# An antibody Fv against a Paenibacillus carrier domain

The binder covered a largely helical surface of a carrier domain-containing protein from Paenibacillus, where exposed leucines, a valine and a phenylalanine lay among acidic side chains and neighbouring loops. All structures and binding outcomes described here were computed, not measured.

Target sequence: MDESAVKETVIRSLEDVLEKKIPSIEECNLINEGLDSFKLLNLLVLLEEELNFEFEDHDLAPENFTTLAAFMNMLSKYNVDTS

Starting design: VH: EVQLQESGPSLVKPSQTLSLTCSVTGDSIHGYGISWIRKFPGNKLEYMGYIFGEFLPDYHPSLKSRISITRDTSKNQYYLQLNSVTTEDTATYYCASVILRVWGAGTTVTVSS VL: DIVLTQSPATLSVTPGDSVSLSCRASQSVKKYVHWYQQKSHESPRLLIKYKNQAVSGIPSRFSGSGSGTDFTLSINSVETEDFGMYFCQQVYEDPLTFGGGTKLEIK

Predicted structure:
Amino acid sequence: MDESAVKETVIRSLEDVLEKKIPSIEECNLINEGLDSFKLLNLLVLLEEELNFEFEDHDLAPENFTTLAAFMNMLSKYNVDTS
Amino acid sequence: EVQLQESGPSLVKPSQTLSLTCSVTGDSIHGYGISWIRKFPGNKLEYMGYIFGEFLPDYHPSLKSRISITRDTSKNQYYLQLNSVTTEDTATYYCASVILRVWGAGTTVTVSS
Amino acid sequence: DIVLTQSPATLSVTPGDSVSLSCRASQSVKKYVHWYQQKSHESPRLLIKYKNQAVSGIPSRFSGSGSGTDFTLSINSVETEDFGMYFCQQVYEDPLTFGGGTKLEIK
Repeated sequence: MDESAVKETVIRSLEDVLEKKIPSIEECNLINEGLDSFKLLNLLVLLEEELNFEFEDHDLAPENFTTLAAFMNMLSKYNVDTS
Repeated sequence: EVQLQESGPSLVKPSQTLSLTCSVTGDSIHGYGISWIRKFPGNKLEYMGYIFGEFLPDYHPSLKSRISITRDTSKNQYYLQLNSVTTEDTATYYCASVILRVWGAGTTVTVSS
Repeated sequence: DIVLTQSPATLSVTPGDSVSLSCRASQSVKKYVHWYQQKSHESPRLLIKYKNQAVSGIPSRFSGSGSGTDFTLSINSVETEDFGMYFCQQVYEDPLTFGGGTKLEIK
């Protein structure tokens, strides 16, 4: 899999659900940027479709979604597809 | 594979509290979360709220003053509590995975004197 | 709250007919519409997500289309197992809301 392409997809999806560009996305706290549980829910469903996989329940903890780095680290456990 | 089952009373009196349990089997949703949905007579569906991952519950604004959604992950159970019920709360209640792919069978609750 | 209006309320058809079910939103919900089937005495089943993405395992005779405020679920050549209730749901804005449903019944 192409981690760079996965990261670009995650960033686009984050900016889509947050409805804004986030120049500091590599370093910011996503919760402070407005990522609440409702937006996260939509993000997760969109990513499952775009990356053709299903999240496991034990990975859906808040610490995995606080930063882009934490999110990408959690995704590295999955065999995702960027088609 | 995940299966969900609702349980609780089928009859509740007005002004009382409705308490339902969602039991989870298949052992894979303790971090994933649960939504509660109800279907009224006449087939109208209402999304009541959810508890998701380790986030605080989120509730439909019209129910926020009287609804509580909680969980006990050690029992693989999720709970709905709806206070001060009226006959308008008569419905079939469902629990579902938070992304609504898997639904329980539903439990019908009648609120009547 | 975003109101979803489904029409018709009841659609009577013969197996083999092709049908279209309408869902109209009170404001734009972009692509954020899901469709559910609920047969008698069963729980709802997700058919279509994000207006036109069929869920794995759903028969190819089901398809979705539309955008903005107008959405359609199409069933090409209805089979006897398709009779039941169909609901649309918007997932664009909290609170999540459902349409009032369309009953698909045998003529």

Numbering runs sequentially along each chain, rather than by an antibody convention. Binder residues are marked heavy or light, and unmarked residues belong to the target. Each variant was built on and compared with the incumbent, the best design up to that point.

## Heavy G31N + light K30R

Heavy G31 in CDR-H1 grazed target D57 and L60, while light K30 in CDR-L1 had no steady partner. With both substitutions, predicted binding came out stronger than for the starting design, and both were kept.

Heavy N31 remained peripheral, but light R30 formed salt bridges with D16 and E19 and hydrogen-bonded to the D16 backbone. Arginine's broad, charged head probably suited this acidic pair.

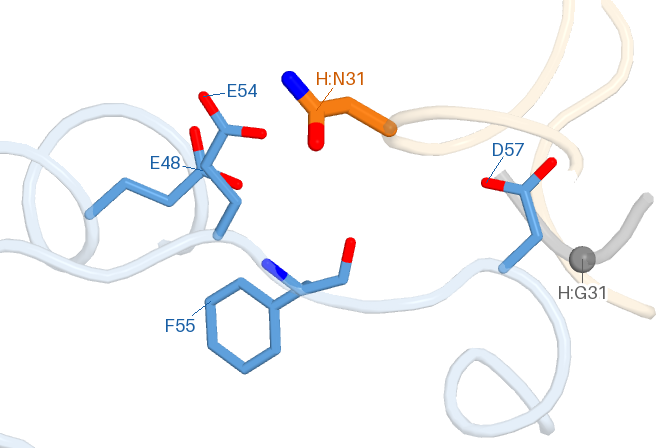
Heavy G31N near target E48, E54, F55 and D57, with the old binder laid onto the new pose (old side chain gray, new orange, target residues blue). Only one of the repeated predictions is pictured each time, with dashes for its possible hydrogen bonds; only those that persist from model to model count as bonds in the text.

## Heavy F55H + light Y50Q

Heavy F55 in CDR-H2 rested against S37, L40, P62 and F65. Light Y50 in CDR-L2 hydrogen-bonded to N42 and lay on V45 and L46. The variant was a weaker predicted hit than the incumbent.

Histidine retained only S37 and glutamine only L46. Both polar replacements seemed poor covers for nonpolar patches.

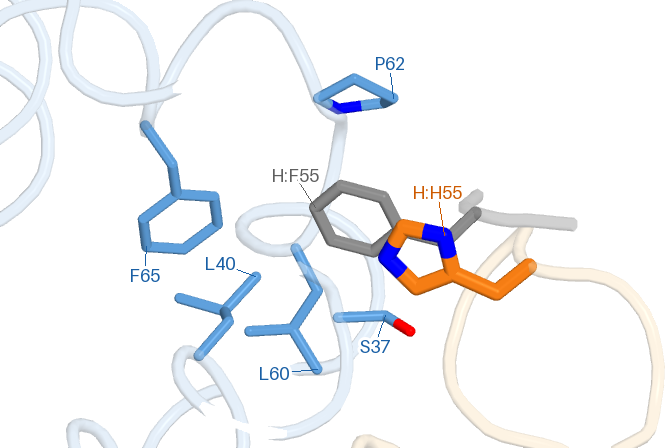
Heavy F55H with target S37, L40, L60, P62 and F65.

## Heavy H30V + light R30Y

Heavy H30 in CDR-H1 brushed D57, and light R30 bridged D16 and E19. Taken together, the substitutions appeared to disfavor modelled binding.

Valine found no steady partner. Tyrosine leaned on E19 but could not form salt bridges, the likelier cost.

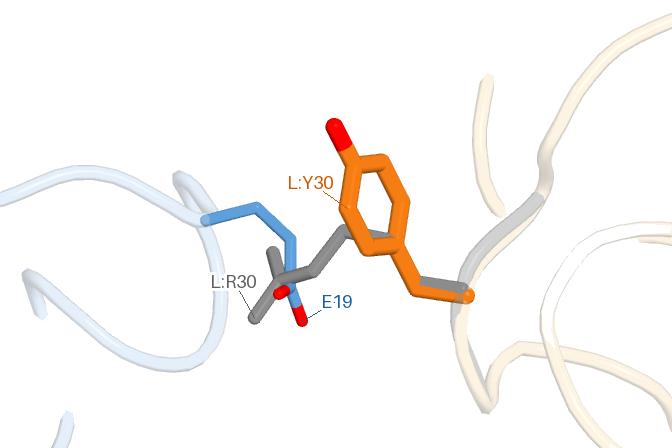
Light R30Y beside target E19, with the old binder laid onto the new pose.

## Heavy I99K + light K31F

Heavy I99 in CDR-H3 touched V45, and light K31 in CDR-L1 paired with D16. The variant behaved computationally as an improved binder and became the incumbent.

Heavy K99 formed a salt bridge with E48, while light F31 settled on L46. One loop thus gained a charge and the other a nonpolar contact, apparently outweighing the lost bridges from light K31 to D16 and light R30 to E19.

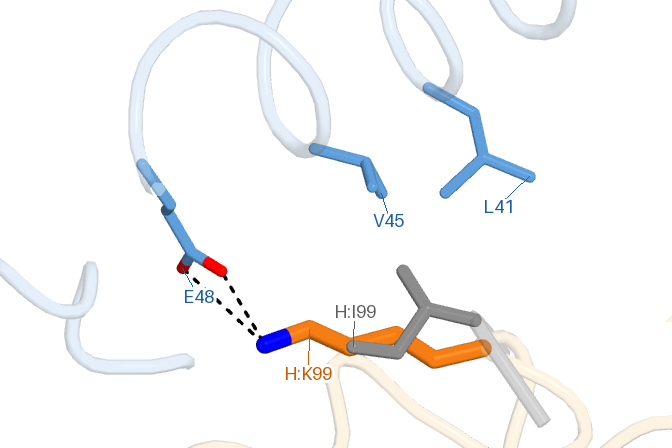
Heavy I99K with target L41, V45 and E48.

## Light Y92P + light L96F

In CDR-L3, light Y92 lay against and hydrogen-bonded to E19, and light L96 touched F38. Under these substitutions, predicted binding was far worse.

Proline lost E19 and only skimmed N42, while phenylalanine reached both F38 and L41. The added contact did not compensate, perhaps because proline constrained the loop or the larger ring crowded the interface.

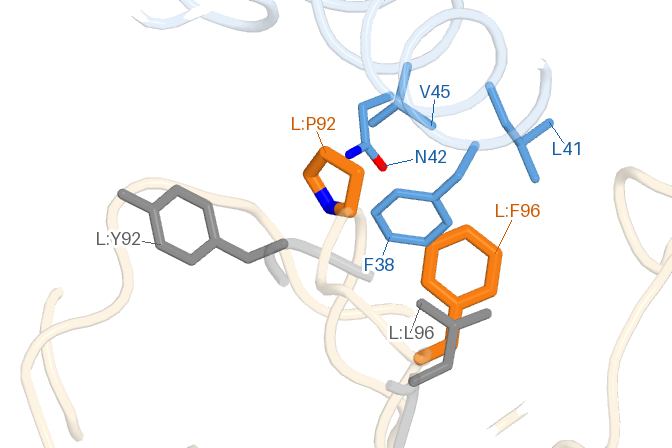
Light Y92P + light L96F with target F38, L41, N42 and V45, the old binder laid onto the new pose.

## Heavy Y50P + light V91R

Heavy Y50 in CDR-H2 hydrogen-bonded to S37, and the backbone of light V91 in CDR-L3 to N42. With this pair, computed binding came out far weaker than for the incumbent.

The complex could not be modelled reliably, leaving no new contacts to interpret. Proline may have distorted its strand, or arginine may have been too bulky.

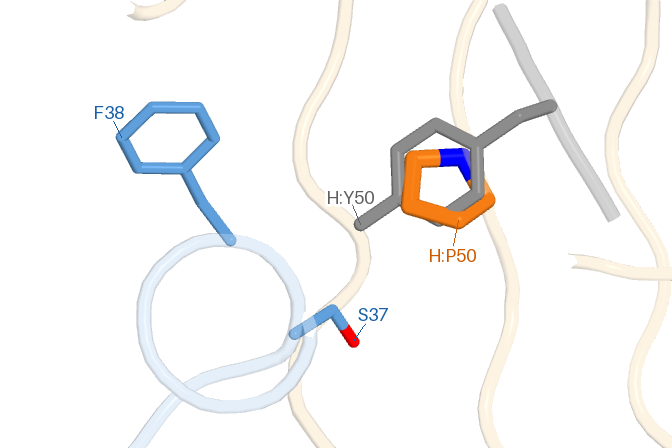
Heavy Y50P with target S37 and F38.

## Heavy G33P + light Y50F

Heavy G33 in CDR-H1 grazed D57, while light Y50 engaged N42, V45 and L46. The variant was a much weaker predicted hit than the incumbent.

The binder shifted on the target, placing heavy P33 on L60 and light F50 on V45 and E48. Either a stiffened loop or the loss of the hydroxyl that bonded to N42 could have caused the move.

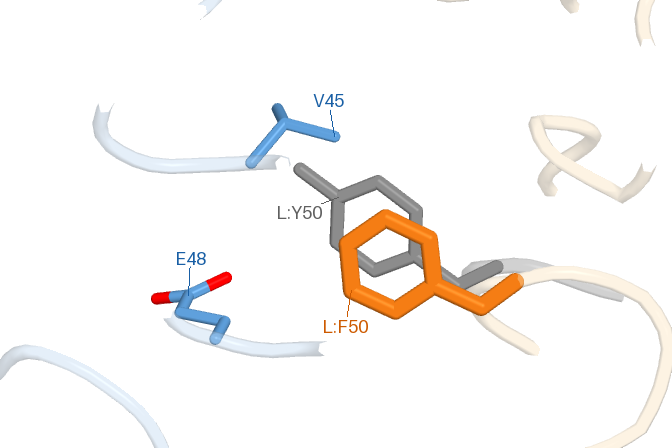
Light Y50F with target V45 and E48, the old binder laid onto the new pose.

## Heavy F52L + light F31M

Heavy F52 in CDR-H2 spanned L40, L41, L44 and L60, and light F31 covered L46. As a pair, the substitutions appeared to disfavor predicted binding.

Leucine kept only L41, and methionine scarcely reached L46. Hydrophobicity alone seemed insufficient without the breadth of a ring.

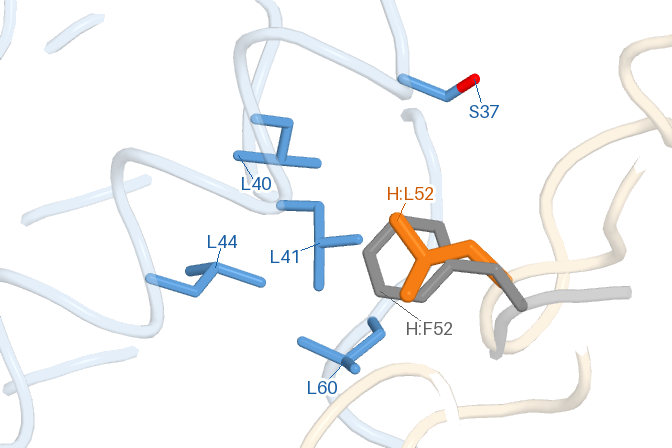
Heavy F52L with target S37, L40, L41, L44 and L60.

## Heavy F55W + light D94P

Heavy F55 contacted L40, L60, A61, P62 and F65, while light D94 in CDR-L3 only brushed F38. The variant behaved as an improved binder in the model, and both substitutions were carried forward.

Tryptophan touched I31, S37, L40 and P62 and hydrogen-bonded to the L60 backbone, which a phenylalanine side chain cannot do. Proline gave F38 a nonpolar neighbour in place of a carboxylate. Both plausibly helped.

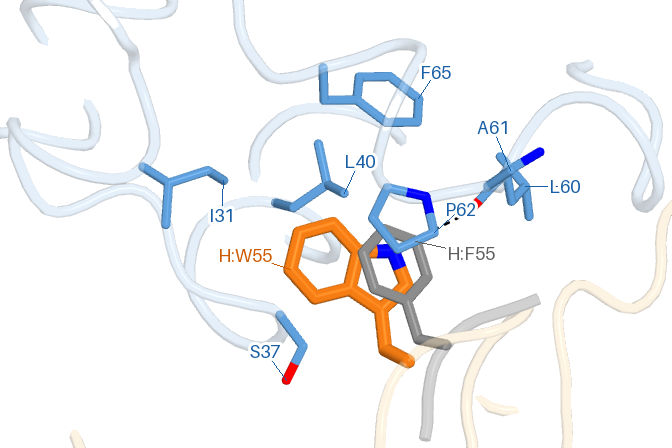
Heavy F55W with target I31, S37, L40, L60, A61, P62 and F65.

## Light R30Y + light P94E

Light R30 bridged D16 and E19, and light P94 rested on F38. Under the two substitutions, expected binding was far worse.

Tyrosine made no steady contact, and glutamate still met F38. Removing a positive charge while adding a negative one probably suited this acidic target poorly.

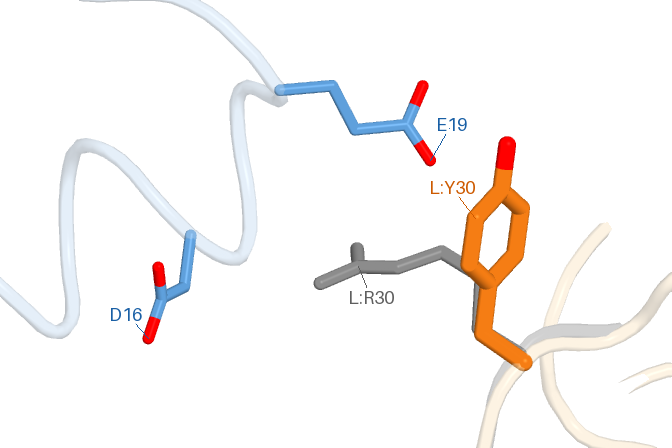
Light R30Y with target D16 and E19.

## Heavy S28G + heavy F52R

Heavy S28 in CDR-H1 skimmed D57, whereas heavy F52 covered S37, L40, L41, L44 and L60. With these substitutions, predicted binding came out far weaker than for the incumbent.

Glycine had no steady partner, arginine made only glancing contacts, and backbone hydrogen bonds from heavy N31 and heavy Y32 to D57 disappeared. Even on an acidic target, a positive charge seemed misplaced among leucines.

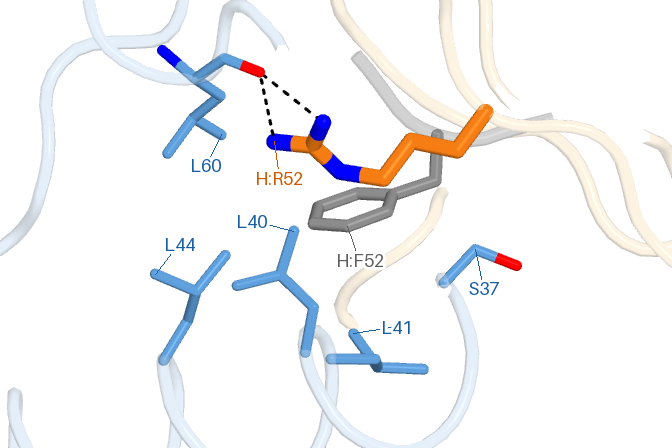
Heavy F52R with target S37, L40, L41, L44 and L60.

## Heavy S28Q + heavy K99I

Heavy S28 lay at the edge of D57, and heavy K99 paired with E48. The variant was a weaker computed hit than the incumbent.

Glutamine found no steady contact. Isoleucine regained V45 at the expense of the salt bridge, suggesting that charge was worth more here than nonpolar contact.

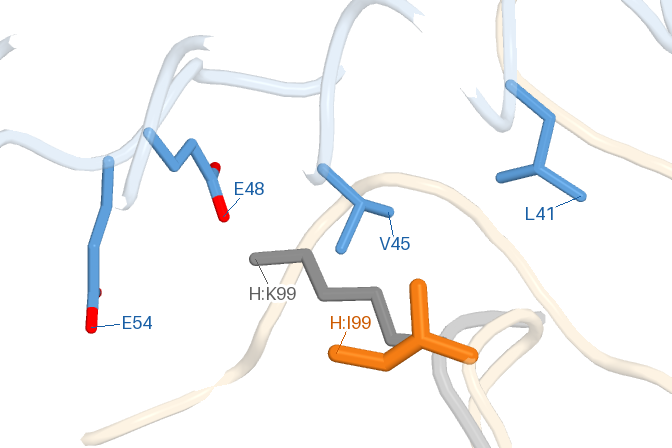
Heavy K99I with target L41, V45, E48 and E54.

## Heavy S28N + light R30P

Heavy S28 grazed D57, while light R30 held D16 and E19. Taken together, the substitutions appeared strongly to disfavor predicted binding.

Asparagine stayed as peripheral as serine, but proline lost both acids. Those missing salt bridges, possibly compounded by loop strain, were the likely cause.

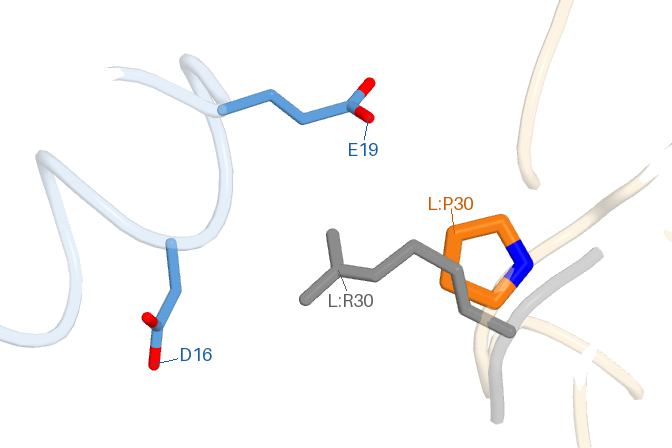
Light R30P with target D16 and E19.

## Heavy E54F + light L96V

Heavy E54 in CDR-H2 touched A61 and sat near the like charge of target E63. Light L96 contacted F38. The variant behaved computationally as an improved binder and replaced the incumbent.

Phenylalanine lay on H58 and A61, with its backbone hydrogen-bonded to that of L60, and valine preserved the F38 contact. Heavy R71 in the framework gained a salt bridge with D57. Relief of repulsion and better coverage of the target loop probably contributed.

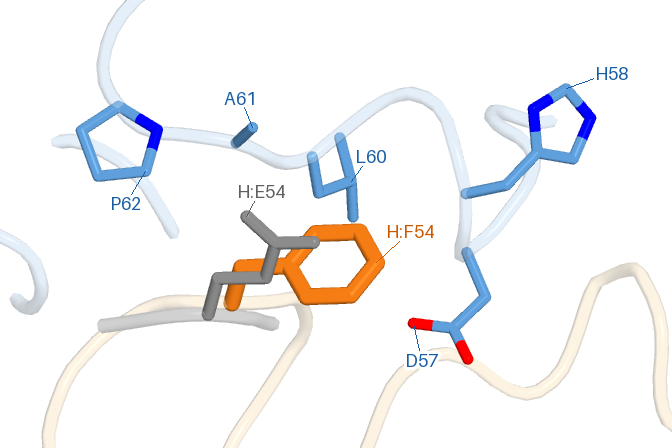
Heavy E54F with target D57, H58, L60, A61 and P62.

## Heavy F54W + heavy K99H

Heavy F54 engaged H58, L60 and A61, and heavy K99 now bridged both E48 and target E54. Under this pair, modelled binding was worse.

Tryptophan kept only A61, so the larger ring apparently fitted less well. Histidine, mostly uncharged at neutral pH, touched V45 and formed neither salt bridge.

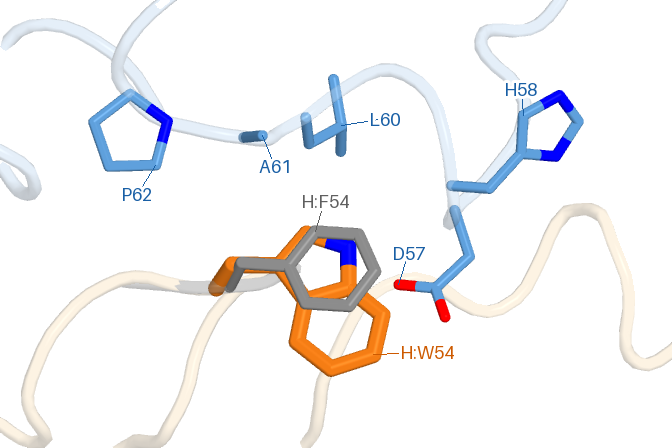
Heavy F54W with target D57, H58, L60, A61 and P62.

## Light R30G + light Y32F

In CDR-L1, light R30 paired with D16 and E19, and light Y32 lay against N42. With both substitutions, predicted binding came out weaker than for the incumbent.

Phenylalanine preserved the N42 contact, while glycine had no steady partner. As in every variant that replaced this arginine, lost charge pairing offered a likely explanation.

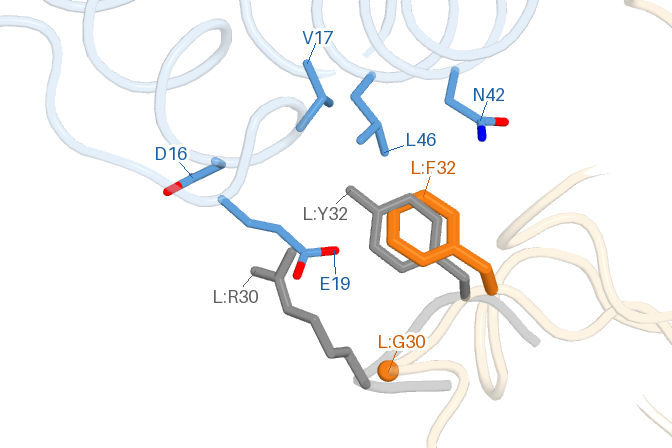
Light R30G + light Y32F with target D16, V17, E19, N42 and L46.

## Heavy W55F + heavy K99L

Heavy W55 contacted I31, S37, L40, P62 and F65 and bonded to the L60 backbone. Heavy K99 bridged E48 and target E54. The variant was a far weaker predicted hit than the incumbent.

Phenylalanine lost I31, F65 and the hydrogen bond, while leucine exchanged the salt bridges for contact with V45. Weakening both sites together may explain the large decline.

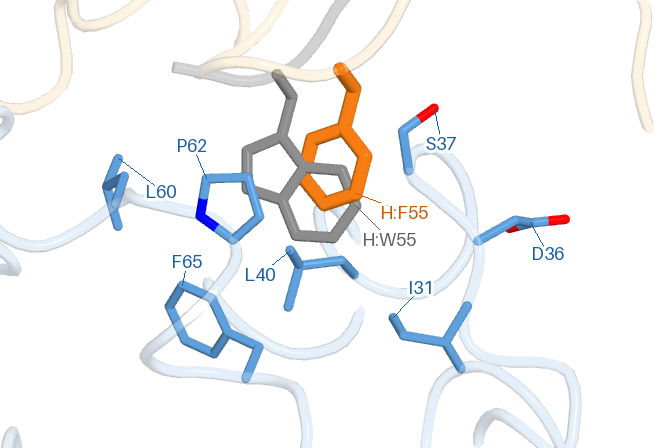
Heavy W55F with target I31, D36, S37, L40, L60, P62 and F65.

## Light P94I + light V96P

Light P94 and light V96 both rested on F38. Jointly, the substitutions appeared to disfavor computed binding.

Both replacements still touched F38, so the local contacts did not explain the result. Farther away, heavy I29 lost its contact with E56 and heavy Y32 its contact with D57.

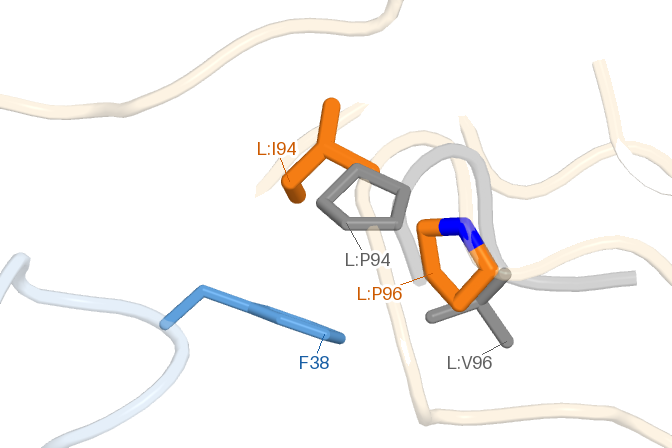
Light P94I + light V96P with target F38.

## The resulting design

The best design overall was the incumbent established by heavy E54F + light L96V. It also carried heavy G31N + heavy F55W + heavy I99K and light K30R + light K31F + light D94P. Its predicted binding was far better than that of the starting design, and its interface was modelled with confidence.

Final design: VH: EVQLQESGPSLVKPSQTLSLTCSVTGDSIHNYGISWIRKFPGNKLEYMGYIFGFWLPDYHPSLKSRISITRDTSKNQYYLQLNSVTTEDTATYYCASVKLRVWGAGTTVTVSS VL: DIVLTQSPATLSVTPGDSVSLSCRASQSVRFYVHWYQQKSHESPRLLIKYKNQAVSGIPSRFSGSGSGTDFTLSINSVETEDFGMYFCQQVYEPPVTFGGGTKLEIK

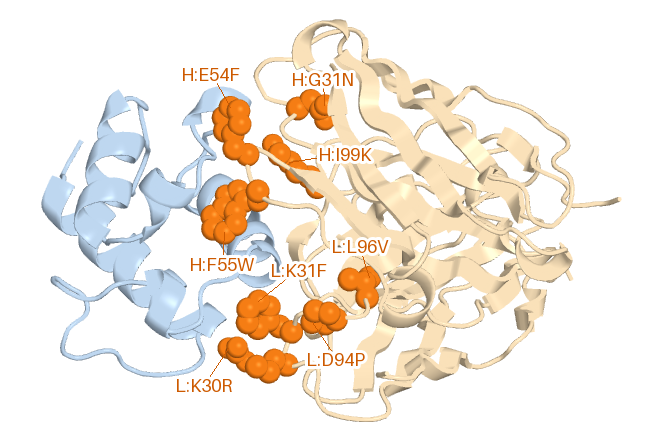
The final complex, with the target pale blue, the binder pale orange and side chains that differ from the start as orange spheres.

## What the target asked of a binder

Because substitutions came in pairs, individual preferences remained inferences. The predictions favored positive charges placed directly at the acidic margins: arginine at light 30 for D16 and E19, and lysine at heavy 99 for E48 and target E54. Heavy R71 and light K49 added framework salt bridges to D57 and E49.

Over the nonpolar surface, they favored aromatic rings of suitable size: phenylalanine at heavy 52 on L40 and L41, at heavy 54 on H58 and A61, and at light 31 on L46, with tryptophan at heavy 55 reaching from I31 to F65. Compact light P94 and light V96 suited F38. Tyrosines at heavy 50, light 50 and light 92 supplied hydrogen bonds to S37, N42 and E19, respectively.

The predictions argued against removing the charges at light 30 and heavy 99, putting smaller or charged side chains on the leucine patch, and placing acids at heavy 54 or light 94. Proline was best avoided at the tested positions other than light 94, the only place where it belonged to a variant with better predicted binding.